Nanobody binding at the phenylalanine site of a RelE/ParE family toxin

A phenylalanine on a helix of the target lay among leucine, valine and isoleucine side chains, in a hydrophobic site that also took in polar residues and a short strand. The target was a type II toxin-antitoxin system RelE/ParE family toxin from Alphaproteobacteria, and the binder was a 121-residue nanobody. All structures and binding outcomes here were computed, with nothing measured.

Target sequence: MRRRRLVIAPEAEADLVEIEEQLLRVASSRTTNAFLGRIFAFLGGLQTASERGHRRDDIRRRLRIIGFERRLTIAFAVHEDRVDILRVFRAGRDWEAEFDEG

Starting nanobody, numbered sequentially rather than by an antibody scheme: QVQLQESGGGLVQPGGSLRLSCAASGRTSGIYSASWFRQAPGKEREFVATAILRFGASFYADSVQGRFTVSRDNAKNTVYLQMNSLKPEDTAVYYCAISKSPLNLFNYDYWGQGTQVTVSS

Predicted structure:
Amino acid sequence: MRRRRLVIAPEAEADLVEIEEQLLRVASSRTTNAFLGRIFAFLGGLQTASERGHRRDDIRRRLRIIGFERRLTIAFAVHEDRVDILRVFRAGRDWEAEFDEG
Amino acid sequence: QVQLQESGGGLVQPGGSLRLSCAASGRTSGIYSASWFRQAPGKEREFVATAILRFGASFYADSVQGRFTVSRDNAKNTVYLQMNSLKPEDTAVYYCAISKSPLNLFNYDYWGQGTQVTVSS
Repeated sequence: MRRRRLVIAPEAEADLVEIEEQLLRVASSRTTNAFLGRIFAFLGGLQTASERGHRRDDIRRRLRIIGFERRLTIAFAVHEDRVDILRVFRAGRDWEAEFDEG
Repeated sequence: QVQLQESGGGLVQPGGSLRLSCAASGRTSGIYSASWFRQAPGKEREFVATAILRFGASFYADSVQGRFTVSRDNAKNTVYLQMNSLKPEDTAVYYCAISKSPLNLFNYDYWGQGTQVTVSS
């Protein structure tokens, strides 16, 4: 199984900050941190199981989409030696509009 | 320009506990993540635990989940690995590693020298 370097794009980091802030409004810091821990564990797993999810090359070259715990949609791109985490959307968001290049 | 030094290793009986320390010195501002790895003789280095310091989040390898806890003391620039319910298969040299980059969260820029943990009756 091929191992690829994982890169979290600035936009994805900002998405994670927003998710953290929204969770802290409705849950304890302990609950929020546990959820974030599971997110980061999942992202780390993409280093060795990168070619997962649904290919959406129709939207953007190399784009893949995968759901996480029915609560998030993770958008990522798979290259030869790298996986780029592009965005992390909350479930129900119109994420396709975020990739509309006009 | 960060130096990492592990300590706290030693010989312990099965079921026992140890706390490993990873003290950082040098240009220690901006550490984004800190991780623990281990390597047993004749085996590849394997992941043990990560603290994502930016988010206060952590996660663990399945083999140590529920037994090991990572934490930090910002005042001492030190990350800890609390190891409980130790088993002979936990015997290894334990290394800490850090990343200062959110864009390469799991590509560690700095590594320590390692500390030996031996679990034997």

In the starting model, the binder's CDR2 residues I52, F55, A57 and F59 covered the target's helices around that phenylalanine, F40. CDR3 residues L105, F106 and N107 reached the target strand from R5 to I8, and CDR1 Y32 met target E13.

The first variant was L53->F + F55->P + G56->K + L103->S. Binder L53 had no steady contact, F55 lay against target L16, V17, E20, L36 and F40, G56 had a backbone hydrogen bond to target N33, and L103 grazed the strand. The set was predicted to improve binding and became the best design so far. P55 kept the phenylalanine's partners, K56 made a backbone hydrogen bond to target E20, and F53 and S103 stayed peripheral. Binder R54, A57 and F59 gained target V17, F40 and G37, respectively, while Y32 lost its hold on target E13 and L105 left target I8. Proline may have stiffened CDR2 while covering the same patch, though no replacement was isolated.

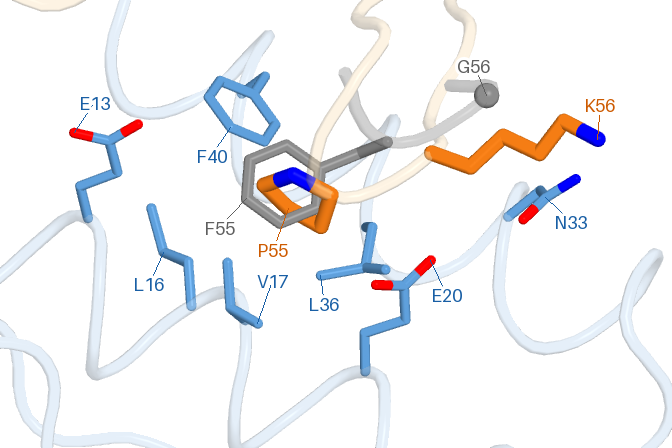
F55->P and G56->K near target L16, V17, E20, N33, L36 and F40, with old side chains gray, new ones orange and target residues blue. In every panel, a dashed line is a polar contact in that particular model; the text follows the consensus of the predictions, so the two can differ.

Next came Y32->M + R54->I + S58->P + F106->Q. Binder Y32 had brushed target E13, R54 had rested on target V17, S58 had skimmed target N33 and G37, and F106 had sat against target L6, G44 and Q47. The variant ranked far lower and was dropped. The model could not place it reliably. Losing the aromatic ring at 106 or forcing proline into position 58 could each have contributed.

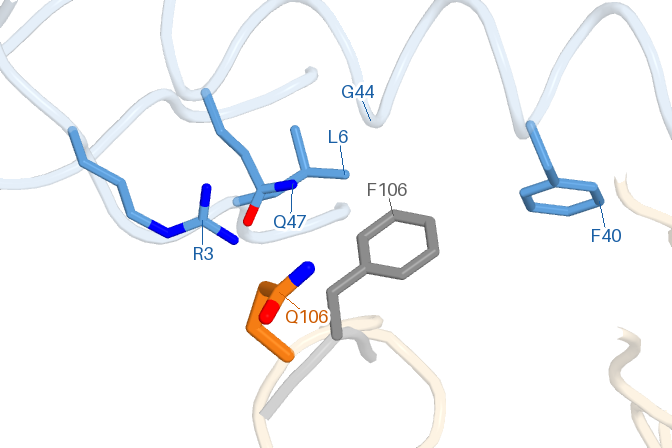
F106->Q with target R3, L6, F40, G44 and Q47.

In P55->D + S58->T + F59->E + P102->N, the binder residues replaced were P55 on the hydrophobic patch, the lightly engaged S58, F59 on target G37, F40 and A41, and P102 on target E13. The predicted loss was large, and the set was discarded. No dependable pose emerged. Putting carboxylates on largely nonpolar surface was a plausible cause, since they would shed water with little in return.

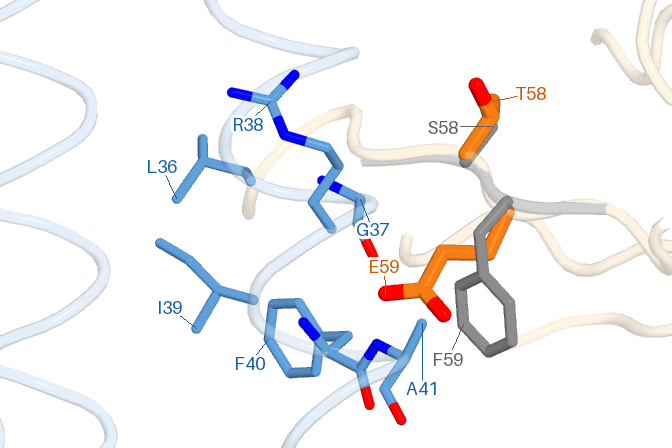
F59->E and S58->T laid onto the earlier design's pose, near target L36, G37, F40 and A41.

I52->L + R54->N changed two binder residues that leaned on target F40 and V17, respectively. The pair was computed to be strongly unfavorable and was not kept. The binder's placement became uncertain, and this variant alone could not show which replacement was responsible.

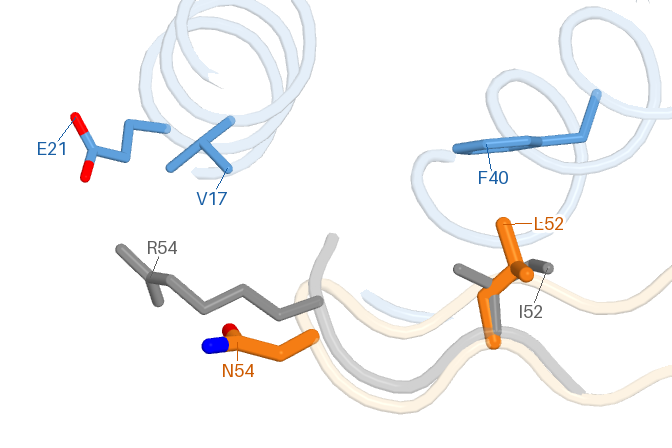
R54->N and I52->L laid onto the earlier design's pose, with target V17, E21 and F40.

S58->Q + S103->R lengthened two binder serines, one faintly touching target N33 and G37 and the other the target strand. The ranking was about the same, and both serines stayed. Q58 remained marginal, while R103 made a backbone hydrogen bond to target R5 and lay against target V7. These added contacts brought no clear predicted benefit.

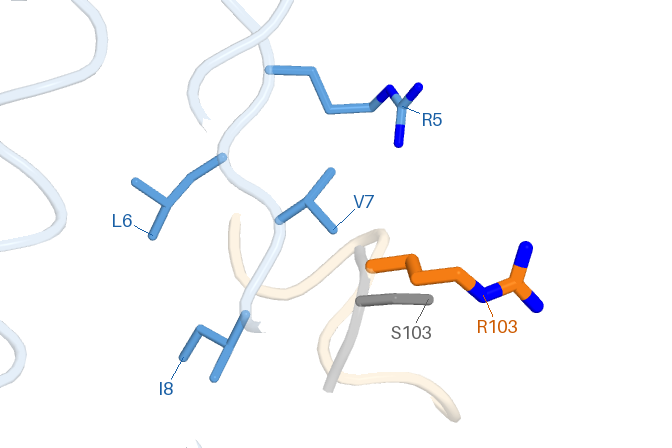
S103->R beside target R5, L6, V7 and I8.

K56->N + P102->E + S103->Q + N107->Y spanned both contacting loops. Binder K56 had a backbone hydrogen bond to target E20, P102 rested on target E13, S103 grazed the target strand, and N107 just reached target R5. By the model, this variant was much less likely to bind, and it was set aside. It gave no trustworthy arrangement of the complex. Repulsion between the new glutamate at 102 and target E13 was one possible cause among the four replacements.

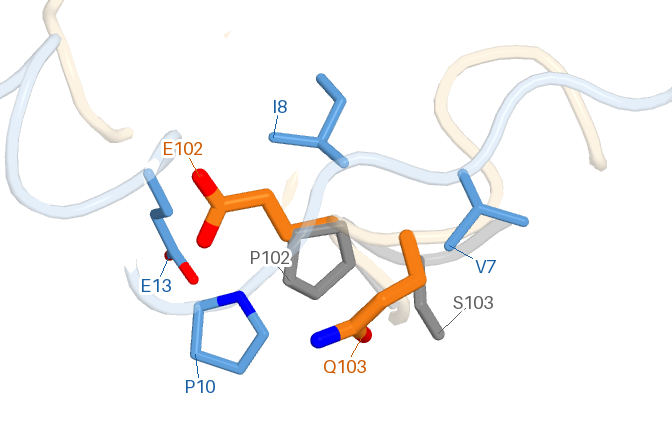
S103->Q and P102->E laid onto the earlier design's pose, near target V7, I8, P10 and E13.

R54->K exchanged the binder arginine on target V17 for another long, positive residue. Predicted binding hardly moved, and arginine was retained. Lysine also rested on target V17, suggesting that either side chain's hydrocarbon stem could supply this contact.

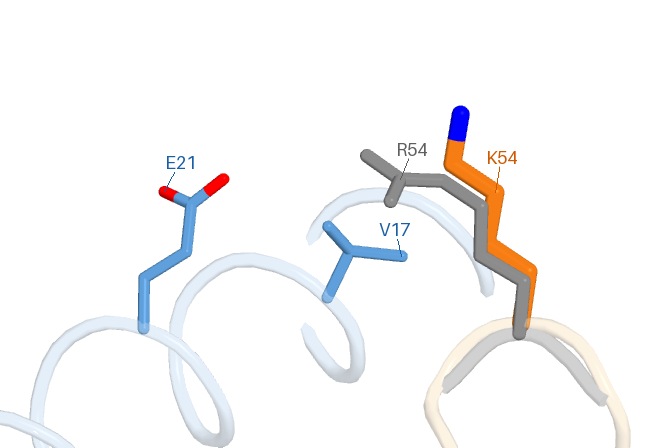
R54->K with target V17 and E21.

L105->F put an aromatic ring in place of the CDR3 leucine that touched target F40. It ranked about level with the best design so far, so leucine stayed. Binder F105 kept the contact with target F40 and also reached target L6. The position appeared to have room for a larger hydrophobic side chain without rewarding the extra bulk.

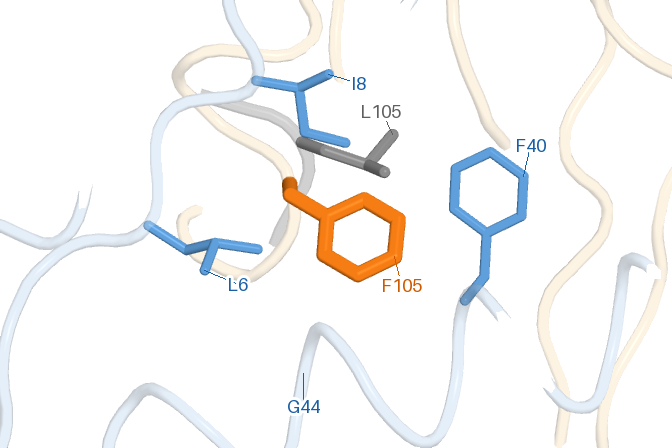
L105->F among target L6, I8, F40 and G44.

I52->L, now made alone, swapped the binder isoleucine on target F40 for its isomer. It was predicted to impair binding severely and was rejected. Leucine still touched target F40, and binder L105 picked up target I8, so the contacts did not explain the loss. Isoleucine branches at the beta carbon, next to the backbone, whereas leucine branches one carbon farther out, and that shape may have mattered for seating CDR2. The result also suggested that I52->L could have been enough to account for the earlier loss with R54->N.

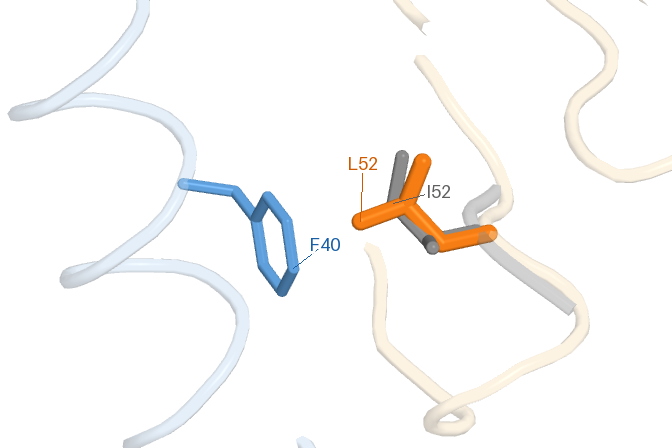
I52->L next to target F40.

K56->S + P102->L replaced the binder lysine with the backbone hydrogen bond to target E20 and the proline on target E13. The pair brought a predicted gain and was carried forward as the best design so far. S56 preserved the bond to target E20 and added a hydrogen bond to target N33. L102 lay against target I8 and E13 and formed a backbone-to-backbone hydrogen bond with I8, while binder N107 gained a hydrogen bond to target R3. Proline lacks an amide hydrogen and restricts the chain, so removing it may have let CDR3 pair with the target strand. The serine's new bond could also have helped, and the two effects were not separated.

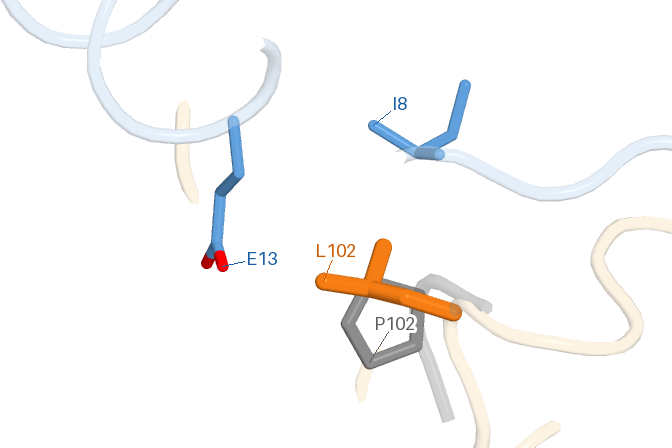
P102->L with target I8 and E13.

P55->L placed a more flexible hydrophobic residue where the binder proline covered target L16, V17, E20, L36 and F40. The variant ranked far lower, and proline was kept. Leucine held most of those partners but missed target L36. Its neighbors were also disturbed: binder R54 left target V17, and S56 lost its bonds to target E20 and N33, although N107 came to rest on target R5. Hydrophobicity alone seemed insufficient here, and the proline ring probably helped hold the surrounding loop in position.

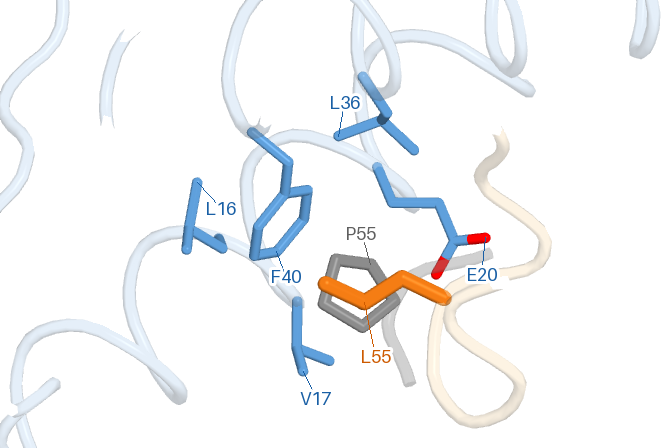
P55->L near target L16, V17, E20, L36 and F40.

S103->D introduced a negative charge at a binder serine that by then had a backbone hydrogen bond to target R5 and touched target V7. The replacement was computed to be roughly neutral and was not adopted. Aspartate made the same contacts, with no salt bridge to target R5, and binder F106 gained target F40. Together with the earlier arginine variant, this suggested that position 103 worked mainly through its backbone and was fairly indifferent to charge.

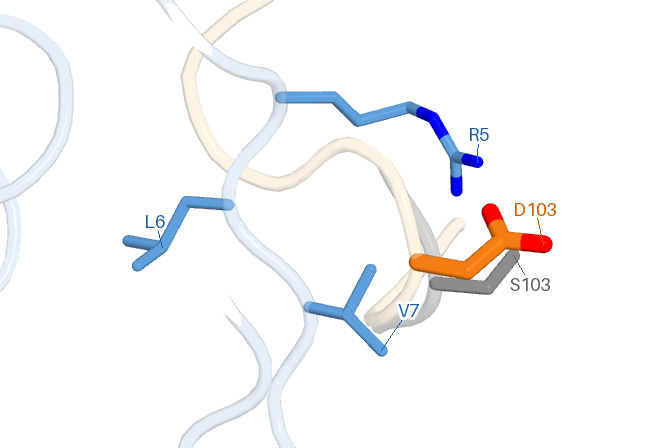
S103->D beside target R5, L6 and V7.

P55->Q put a polar amide in place of the binder proline on target L16, V17, E20, L36 and F40. A large predicted loss followed, and the variant was dropped. Of that patch, glutamine kept only target L36, and it made a backbone hydrogen bond to target N33. The interface rearranged around it: binder R54 switched its salt bridge from target E13 to E20, and S56 again lost its hydrogen bonds. New contacts from binder L102 to target F40 and from the S103 backbone to target I8 did not compensate. As with leucine, giving up proline appeared to unsettle CDR2, this time with poorer coverage of the nonpolar surface as well.

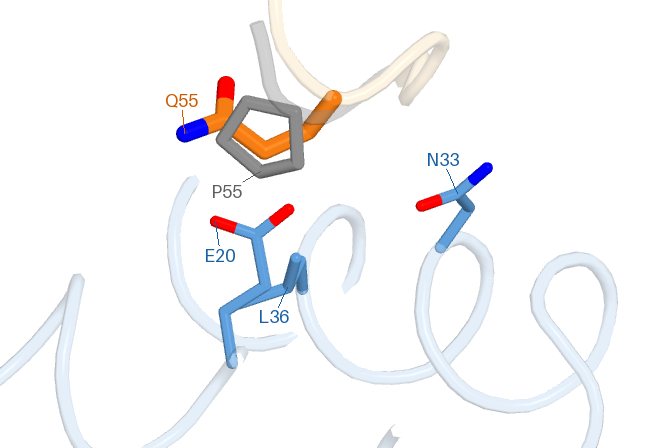
P55->Q with the old binder laid onto the new pose, near target E20, N33 and L36.

In A57->I + S58->N + L105->F + N107->W, every side chain grew. Binder A57 had sat on target L36 and F40, S58 had hydrogen bonded to target N33, L105 had touched target I8 and F40, and N107 had bonded to target R3. The combination was computed to be highly unfavorable and was left behind. The model found no convincing way to dock it. Since L105->F had been tolerated in an earlier design, the other replacements were the likelier causes, perhaps through crowding against the target helix at binder positions 57 and 58.

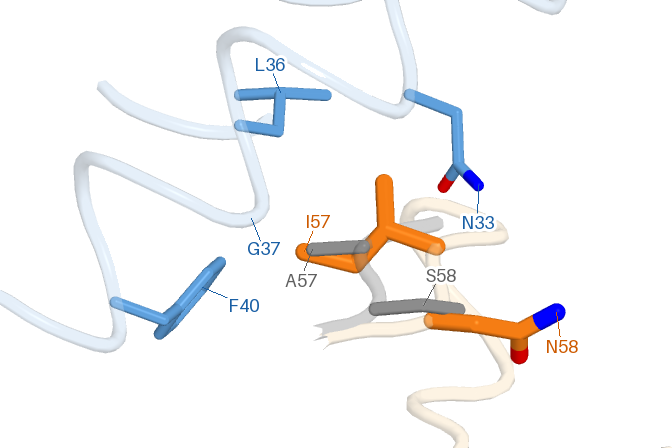
A57->I and S58->N with target N33, L36, G37 and F40.

S99->D changed a CDR3 serine that had no persistent contact with the target. By the model, the variant was more likely to bind, and it became the best design so far. Aspartate did not engage the target either. Elsewhere, binder N104 gained a backbone-to-backbone hydrogen bond with target L6, while F106 left target Q47 and N107 lost its bond to target R3. The benefit was presumably indirect, possibly from a CDR3 shape better suited to the strand or from longer-range attraction to the target's arginine-rich N terminus. The contacts did not settle the reason.

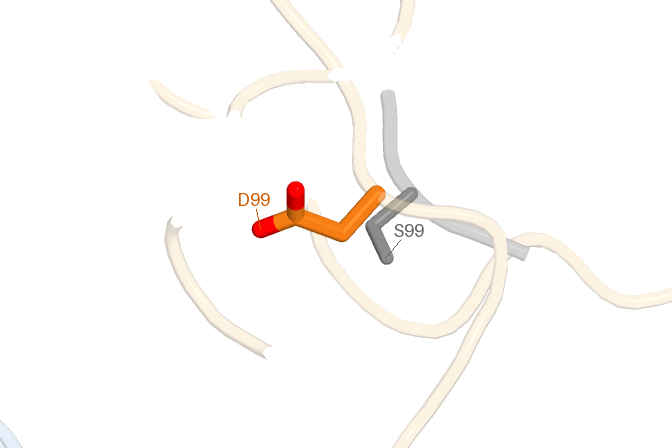
S99->D in the binder, with no target residue close enough to be drawn.

I52->V shortened the binder isoleucine on target F40 by one carbon. Predicted binding was essentially unchanged, and isoleucine remained. Valine still reached target F40. Because valine shares isoleucine's beta branch and leucine does not, the result supported the inference that shape near the backbone mattered more than size at this position.

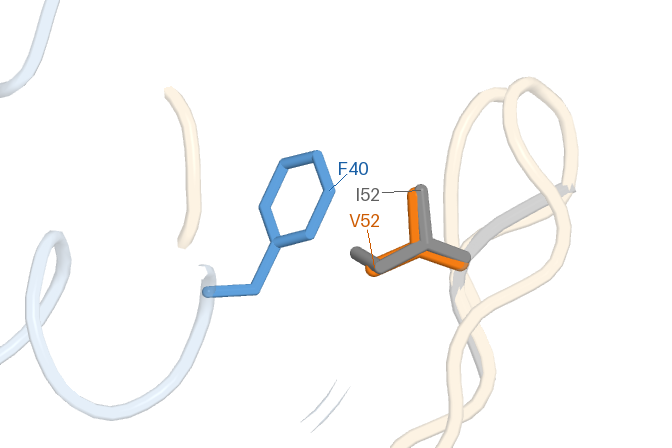
I52->V next to target F40.

A57->N + S58->H replaced the binder alanine on target L36 and F40 and the serine that bonded to target N33 through both backbone and side chain. The pair ranked much lower and was discarded. Its pose was too uncertain for contacts to be read. This was another large predicted loss with both positions enlarged, consistent with a tight fit against the target helix, although neither replacement was tested alone.

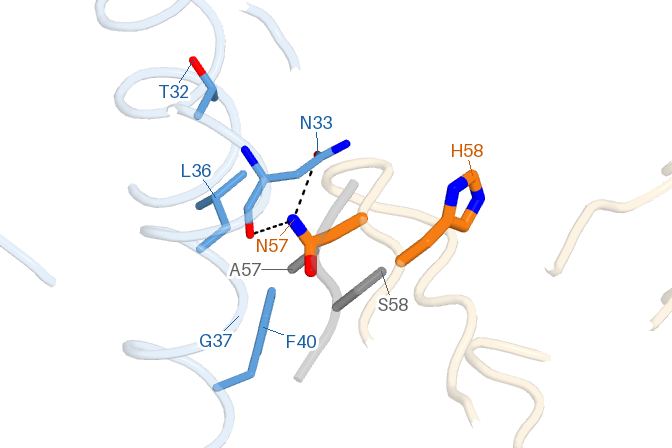
A57->N and S58->H near target T32, N33, L36, G37 and F40.

The best design overall was the one produced by S99->D. It differed from the starting nanobody by L53->F + F55->P + G56->S + S99->D + P102->L + L103->S, ranked far higher than the start, and had a confidently predicted interface.

Final nanobody: QVQLQESGGGLVQPGGSLRLSCAASGRTSGIYSASWFRQAPGKEREFVATAIFRPSASFYADSVQGRFTVSRDNAKNTVYLQMNSLKPEDTAVYYCAIDKSLSNLFNYDYWGQGTQVTVSS

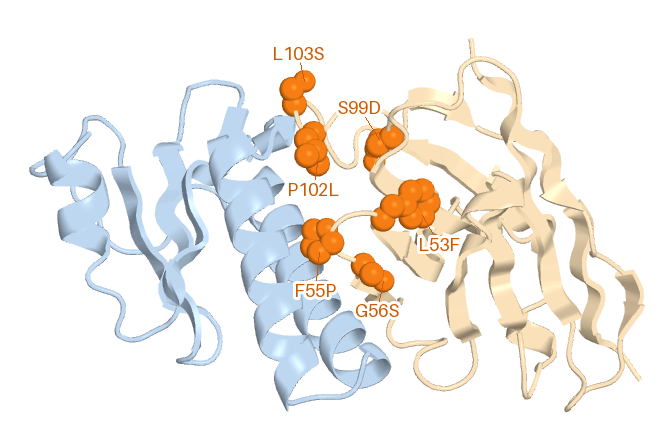
The whole final complex, with the target pale blue, the binder pale orange and the side chains that differ from the start as orange spheres.

The predictions favored a binder that surrounded target F40 with nonpolar side chains and paired its backbone with the target strand. In CDR2, this meant a beta-branched isoleucine or valine at 52, proline at 55, a small alanine at 57 and an aromatic F59. Binder serines at 56 and 58 supplied hydrogen bonds to target N33, with S56 also reaching target E20. Binder R54 lay on target V17 and formed a salt bridge with target E13, and lysine had served about as well in an earlier design. The preferences at 52 and 55 rested on single replacements, while those at 56 to 59 were inferred from contacts and combined changes.

In CDR3, the predictions favored backbone hydrogen bonds from binder residues 102 to 106 to target R3, R5, L6 and I8, backed by hydrophobic L102, leucine or phenylalanine at 105, and F106. Aspartate at 99 was favored from outside the interface, and position 103 accepted either charge. The clearest things to avoid were leucine at 52 and leucine or glutamine at 55. With less certainty, the models also argued against acidic residues at 55, 59 or 102, enlarging 57 and 58 together, and giving up the aromatic ring at 106.